# Minibinder designs against a Bradyrhizobium DNA ligase

The target was an ATP-dependent DNA ligase from Bradyrhizobium, possibly a single domain of it.

Target sequence: MFEHAAKLNFEGIISKNAQAPYRSDRNEGWWKIKTVQKGKFPVIGFIKDPTGVAALYLGKREGKDLVYMGKVGTGWSRTVSSQIRKQLDTVVSPKSKLTKPIKKPKATWVEPMFFADVEYRDITSEGLLRQSSFKGLKRK

Starting binder: SYLRYLTLEQLVNRVMKSDDVEEREALAELRRKRRNGEGSRAQWRYVYRNLRRIGYDPDEIFRGAQ

Co-folded model of the target and the binder:
Amino acid sequence: MFEHAAKLNFEGIISKNAQAPYRSDRNEGWWKIKTVQKGKFPVIGFIKDPTGVAALYLGKREGKDLVYMGKVGTGWSRTVSSQIRKQLDTVVSPKSKLTKPIKKPKATWVEPMFFADVEYRDITSEGLLRQSSFKGLKRK
Amino acid sequence: SYLRYLTLEQLVNRVMKSDDVEEREALAELRRKRRNGEGSRAQWRYVYRNLRRIGYDPDEIFRGAQ
Repeated sequence: MFEHAAKLNFEGIISKNAQAPYRSDRNEGWWKIKTVQKGKFPVIGFIKDPTGVAALYLGKREGKDLVYMGKVGTGWSRTVSSQIRKQLDTVVSPKSKLTKPIKKPKATWVEPMFFADVEYRDITSEGLLRQSSFKGLKRK
Repeated sequence: SYLRYLTLEQLVNRVMKSDDVEEREALAELRRKRRNGEGSRAQWRYVYRNLRRIGYDPDEIFRGAQ
């Protein structure tokens, strides 16, 4: 019935009806059904905005290593952005805590004391979050 | 790619508000438009100003595209 659609479910909503073959220009009859993934990742840096943050840089613990997981640049209001900034300003570090440094010249690095709840589509073969959106910040 | 149909303002917003992959793609499209002479002087001032505001260096980003 929709067995291959179930394999593709991570990118979509509601499994499609089998009639996709005849009509797909607008409502494609997506052979790939996408879902939203959820994760909680340490914040390892941010880009300053005058009153808040323009983006967050996220990591992931893998054994002893702290591995870069990607940037999230959306999912907050102006008020929430300011609140994130106030919290992260308390744990600014002069250097990145990532095991393998990344080249982000305007990053402000932080101790990985805060965790971002994010929603995302998937993770690339390079290990980066795709279509990520911020959902909340919590202290460890 | 649909990025060719975005305005310069929409592209710089994508750089700021997207993940790393979409950021790279949006920057590449901005470079292509710069190289091809698309957009007004005012539109490019807007792009440069906003990139600088969030910590990017437009002179480096657009090196070889001017």

All structures and binding effects here were predicted, not measured, and may be mistaken.

## 1. S18Y/D19S/V21D/I54D

Binder Ser18 hydrogen-bonded through its backbone to target Lys71, and Asp19 lay against target Arg130 while bonding to the Gln131 backbone. Val21 grazed target Thr124 and Arg130; Ile54 rested on target Ala54.

The design was far less likely to bind, by the model, and had no reliable pose. Shortening Asp19 or charging two hydrophobic positions may have been responsible. The starting binder remained the parent sequence.

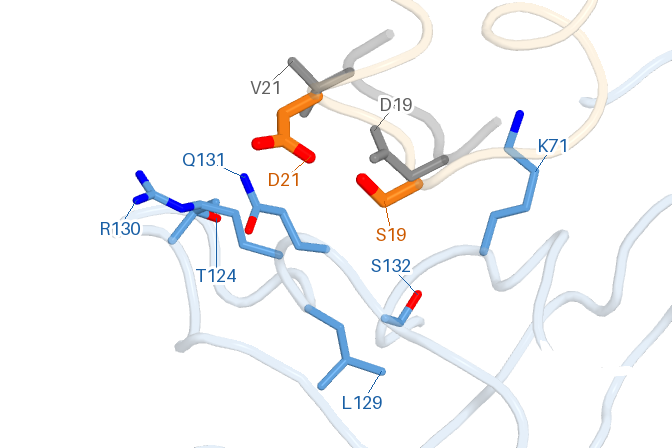
D19S and V21D near target Lys71, Thr124 and Arg130, with old side chains gray, new ones orange and target residues blue. Dashes in these pictures mark polar contacts in a single prediction; the text follows the consensus of the predictions, so the two can differ.

## 2. K17Q/D19K/V21R/G55Y

Besides Asp19 and Val21, this design replaced binder Lys17, which brushed target Gly73 and Thr74, and Gly55, at the edge of target Lys106.

Predicted binding diminished sharply, leaving no dependable pose. Two new positive charges near target Arg130 could have been repelled.

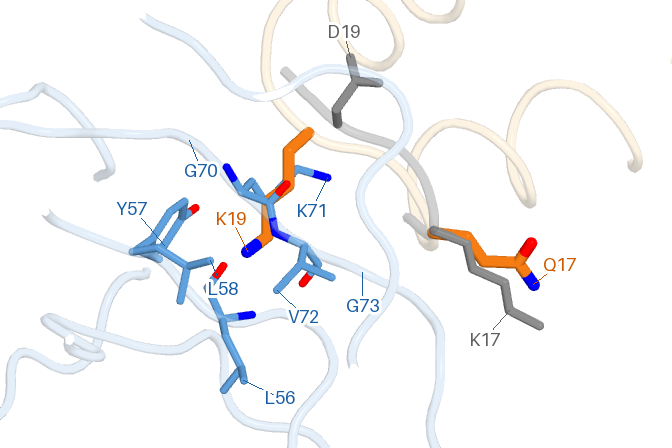
D19K and K17Q overlaid on the parent pose, with target Gly70, Lys71 and Gly73.

## 3. D19S/E23L/R24I

Binder Asp19 changed along with two second-helix residues: Glu23, salt-bridged to target Lys71, and Arg24, in slight contact with target Glu126.

The substitutions were expected to reduce affinity greatly, and placement became uncertain. All three removed charges that complemented nearby target residues, a plausible cause.

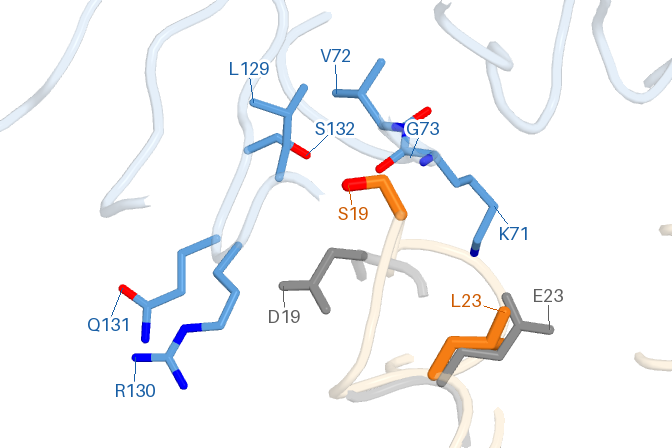
D19S and E23L overlaid on the parent pose, with target Lys71, Arg130 and Gln131.

## 4. K17T/D20W/I54L

Binder Asp20, in the second helix, hydrogen-bonded to target Tyr68 and the Lys71 backbone, sat against Tyr68, Gly70 and Leu128, and paired with Lys104. Lys17 and Ile54 made lighter contacts.

Binding became much less likely, by the model, which found no convincing pose. Tryptophan was probably too bulky for this site and could not replace the carboxylate's bonds.

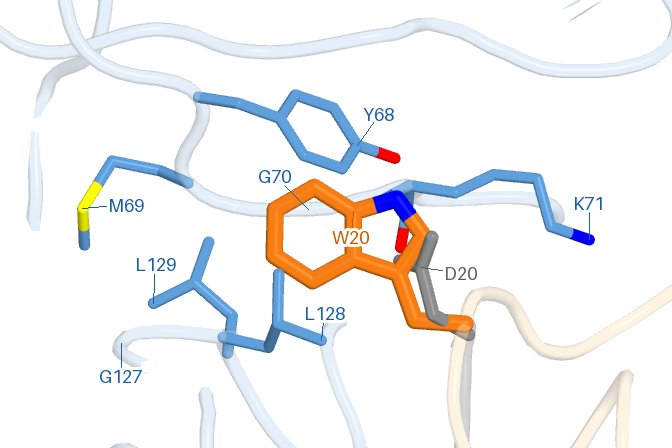
D20W overlaid on the parent pose, with target Tyr68, Gly70 and Leu128.

## 5. K17R/Q43E/N50I/R53Y

Binder Lys17, in the first helix, skimmed target Gly73 and Thr74. In the third helix, Arg53 lightly touched target Lys48, Asp49 and Pro50, while Gln43 and Asn50 had no steady contacts.

This combination was predicted to boost binding and became the parent sequence. Arg17 formed a salt bridge with target Asp49 and packed against Ala54 and Gly73; Tyr53 hydrogen-bonded to the target Lys48 backbone. Glu43 and Ile50 stayed unengaged.

As the pose shifted, binder Met16 gained contact with target Ala54 and a backbone bond to Lys71, while Asp20 lost its bridge to target Lys104. Arginine's reach and broad charged tip plausibly helped, though no substitution was tested alone.

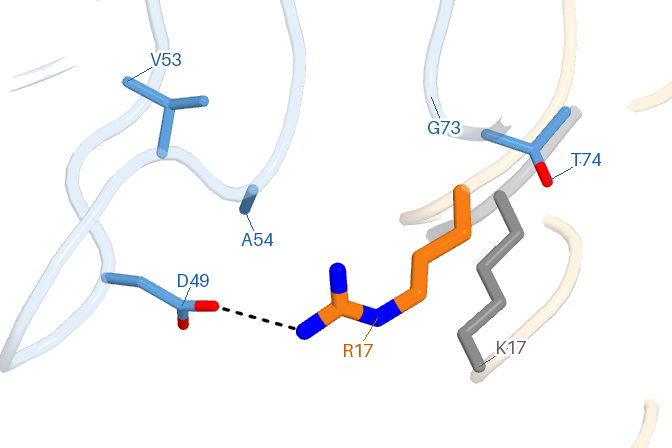
K17R with target Asp49, Ala54 and Gly73.

## 6. Y2F/V15Y/R17E/R52I

Binder Arg17 held target Asp49, Tyr2 rested on target Pro21, Val15 bonded through its backbone to target Lys71, and Arg52 grazed target Lys106.

Expected affinity fell steeply. Tyr15 kept the backbone bond, but Phe2 and Ile52 had no steady partners, and Glu17 only brushed target Gly73 and Thr74. Binder Met16 lost its contacts in the shifted pose, although Asp20 regained target Lys104. Repulsion between Glu17 and target Asp49 was a likely contributor.

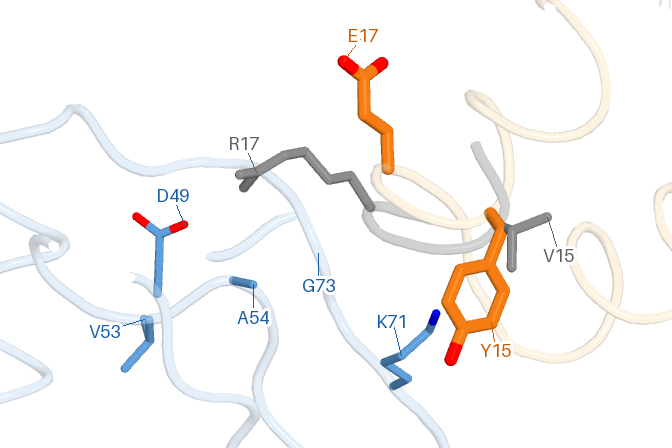
R17E and V15Y with target Asp49, Ala54 and Lys71.

## 7. Y5A/D20A/Y53K/Y56R

Binder Asp20 bonded to target Tyr68 and Lys71, and Tyr53 to target Lys48. Tyr5 and Tyr56 lacked steady contacts.

The model rated binding far less likely and gave no trustworthy pose. Alanine could not supply Asp20's side-chain hydrogen bonds, suggesting that this site needed polarity as well as fit.

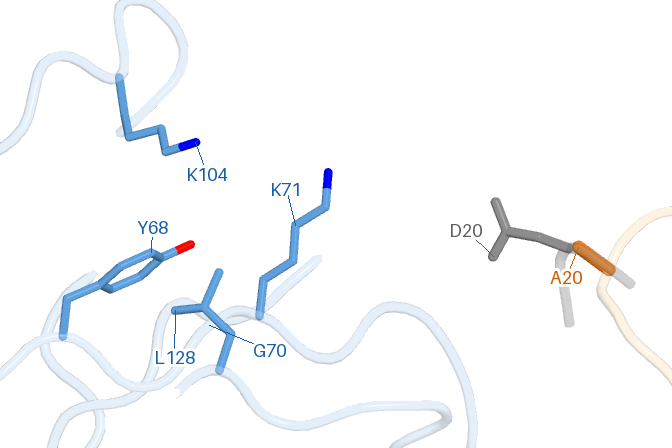
D20A with target Tyr68, Gly70, Lys71 and Leu128.

## 8. Y2W/Y53E/I54L

In the parent sequence, Tyr2 touched target Pro21, Tyr53 bonded to the target Lys48 backbone, and Ile54 now only skimmed target Ile47 and Lys106.

The design was expected to reduce affinity, though less severely than design 7. In a shifted pose, Trp2 lay on target Lys7, Glu53 bonded through its backbone to target Lys106, and Leu54 grazed that lysine. These contacts apparently did not compensate for those lost.

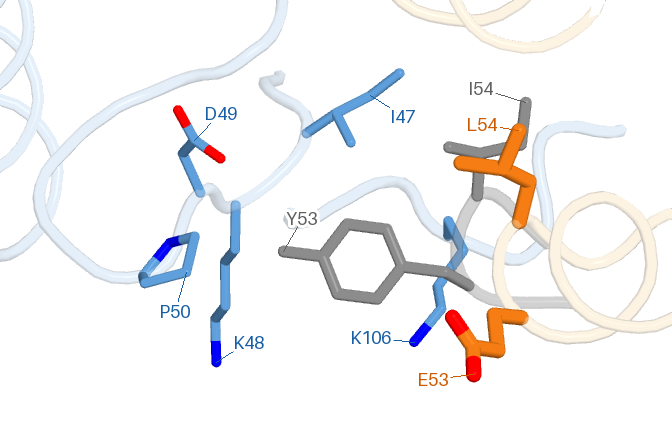
Y53E and I54L with target Ile47, Lys48 and Lys106.

## 9. E23R/R52K/I54L

Binder Glu23 paired with target Lys71, whereas Arg52 and Ile54 made marginal contact around target Lys106.

A large loss of binding was predicted, with no settled pose. Two substitutions were conservative, so suspicion fell on Arg23, which put a positive charge beside the target lysine.

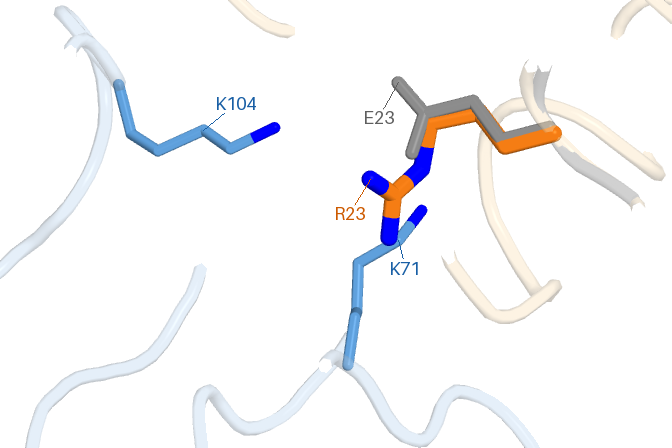
E23R overlaid on the parent pose, with target Lys71 and Lys104.

## 10. V15Y/E23Q/Y53R

Binder Val15 and Glu23 both engaged target Lys71, by backbone bond and salt bridge respectively; Tyr53 bonded to target Lys48.

By the model, this design was much less likely to bind and could not be placed reliably. Glutamine kept glutamate's size without its charge, hinting that the charge mattered, but reverting Tyr53 could also have contributed.

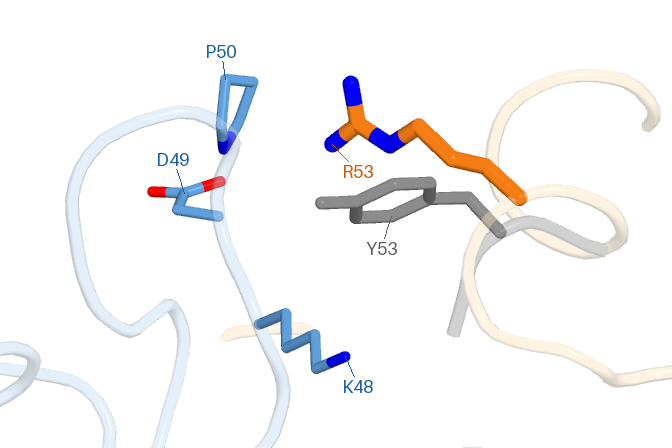
Y53R overlaid on the parent pose, with target Lys48, Asp49 and Pro50.

## 11. Y5L/R17L/E23Y

Binder Arg17 and Glu23 formed salt bridges with target Asp49 and Lys71, respectively. Tyr5 had no steady partner.

The substitutions were predicted to diminish binding greatly, and no clear pose emerged. Uncharged replacements could form neither bridge, the simplest explanation.

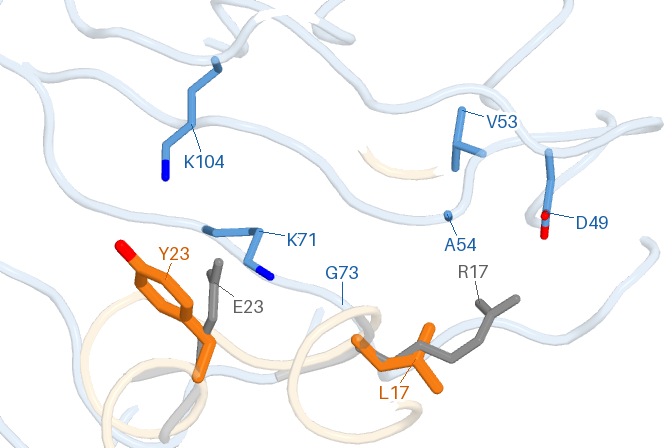
R17L and E23Y overlaid on the parent pose, with target Asp49 and Lys71.

## 12. Y2V/D19F/R24Y/R52Y

Binder Asp19 lay against target Arg130, and Arg24 formed a salt bridge with target Glu126 in this parent sequence. Tyr2 touched target Pro21, and Arg52 brushed target Lys106.

Affinity was expected to drop markedly, and the pose was unresolved. Aromatic rings at 19 and 24 probably suited their charged surroundings poorly.

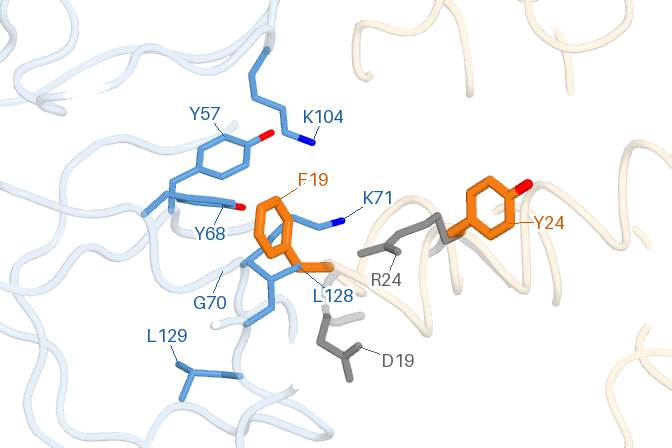
D19F and R24Y overlaid on the parent pose, with target Tyr68, Lys71 and Leu128.

## 13. Y2E/Y5R/D19E/D20E

Binder Asp19 contacted target Arg130 and Gln131, while Asp20 fitted against target Tyr68, Gly70, Lys71 and Leu128. Tyr2 touched target Pro21; Tyr5 was unengaged.

Modelled binding diminished substantially. The pose moved, and Glu2 and Arg5 found no steady partners. Glu19 preserved its predecessor's contacts. Glu20 kept target Tyr68 and Leu128 and reached Lys104, but lost Gly70 and the Lys71 backbone bond. One extra methylene may have spoiled the fit despite the conserved charge.

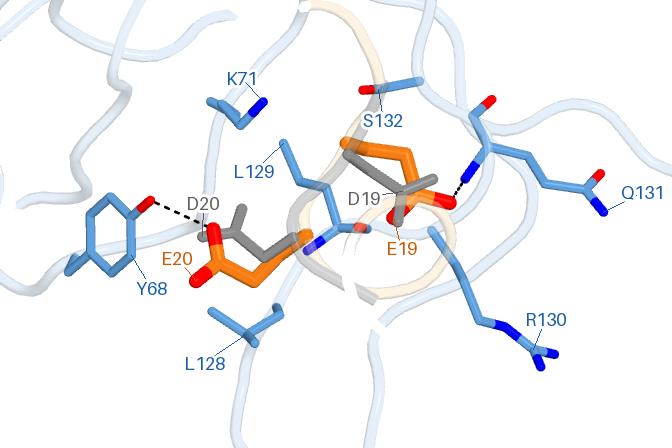
D20E and D19E with target Tyr68, Lys71, Leu128 and Arg130.

## 14. Y2V/R17H/S18M

Binder Arg17 bridged to target Asp49, Ser18 made a backbone bond to target Lys71, and Tyr2 rested on target Pro21.

Binding was far less likely, by the model. His17 bonded to the target Gly73 backbone instead, Met18 only grazed target Lys71, and Val2 disengaged. In the altered pose, binder Met16 lost its contacts, Asp20 exchanged target Leu128 for Lys104, and Tyr53 gained target Asp49 and Pro50. Shorter and mostly neutral, histidine seemed a poor stand-in for arginine.

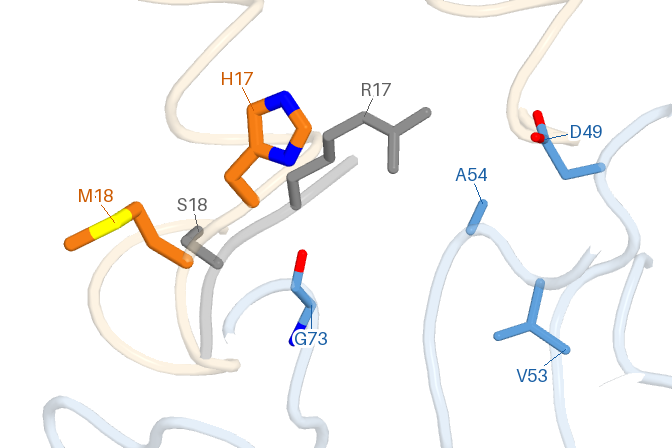
R17H and S18M with target Asp49, Ala54 and Gly73.

## 15. V21I/E60K/I61V

Binder Val21, in the second helix, packed against target Arg130 in this parent sequence. Glu60 and Ile61, in the fourth helix, had no steady target contacts.

The design was expected to enhance affinity and became the parent sequence. With a shift in pose, Ile21 settled against target Thr124 and Leu128, while Lys60 and Val61 remained unengaged. The extra carbon plausibly improved hydrophobic packing, although indirect effects from the other two substitutions could not be excluded.

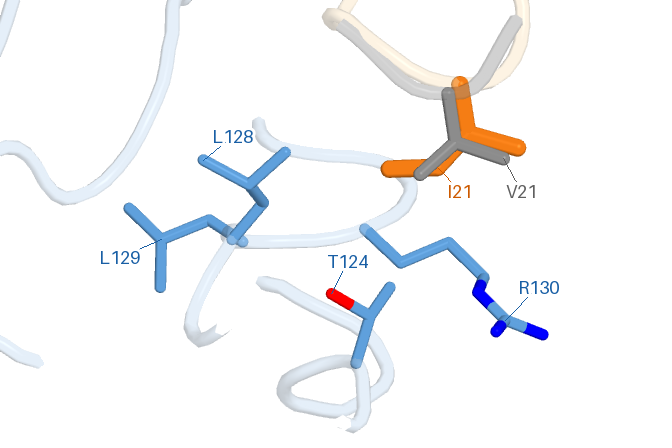
V21I with target Thr124, Leu128 and Arg130.

## 16. Y2W/D20E/E22K/G55V

Binder Tyr2 now rested on target Phe10, and Asp20 retained its site at target Tyr68. Glu22 had no steady partner, and Gly55 skimmed target Pro105 and Lys106.

The model predicted a steep decline in binding, with no credible pose. As in design 13, lengthening Asp20 may have disrupted its fit, though valine could also have strained the glycine's loop.

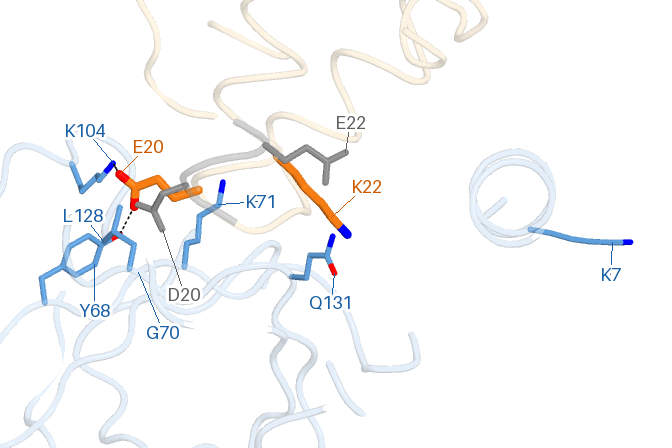
D20E and E22K with target Tyr68, Gly70, Lys71 and Leu128.

## The resulting binder and what the target favored

Design 15 was the best overall, carrying K17R/V21I/Q43E/N50I/R53Y/E60K/I61V. Its interface was confidently predicted, and by the model it was far more likely to bind than the starting binder.

Final sequence: SYLRYLTLEQLVNRVMRSDDIEEREALAELRRKRRNGEGSRAEWRYVYRILRYIGYDPDKVFRGAQ

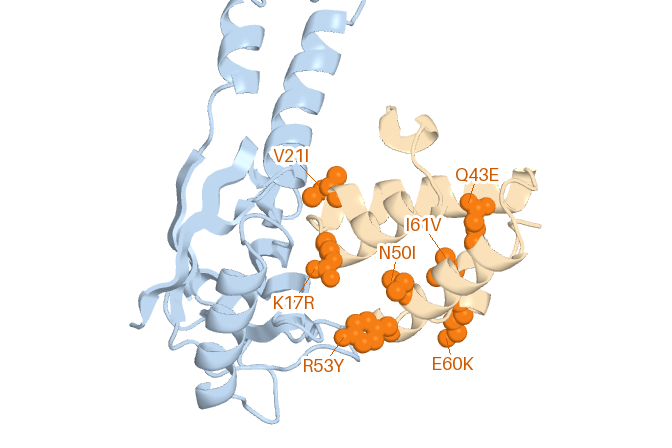
The final complex, with the target pale blue, the binder pale orange and side chains that differ from the start as orange spheres.

The predictions favored an interface carried by binder residues 15 to 24. The backbones of Val15, Met16 and Ser18 bonded to target Lys71, with Met16 also covering target Ala54. Position 20 favored a short carboxylate against target Tyr68, Gly70 and Leu128, and position 21 a branched hydrophobe against target Thr124 and Leu128.

Complementary charges surrounded this center: binder Arg17 for target Asp49, Asp19 beside target Arg130, Glu23 for target Lys71, and Arg24 for target Glu126. Farther out, binder Tyr53 supplied a hydrogen bond to the target Lys48 backbone, and Tyr2 packed against target Phe10.

The predictions argued against neutralizing or reversing those charges, resizing Asp20, or charging position 21. A bridge from position 20 to target Lys104 did not rescue designs that lost other contacts. Because substitutions always came in groups, each single-position preference remained an inference.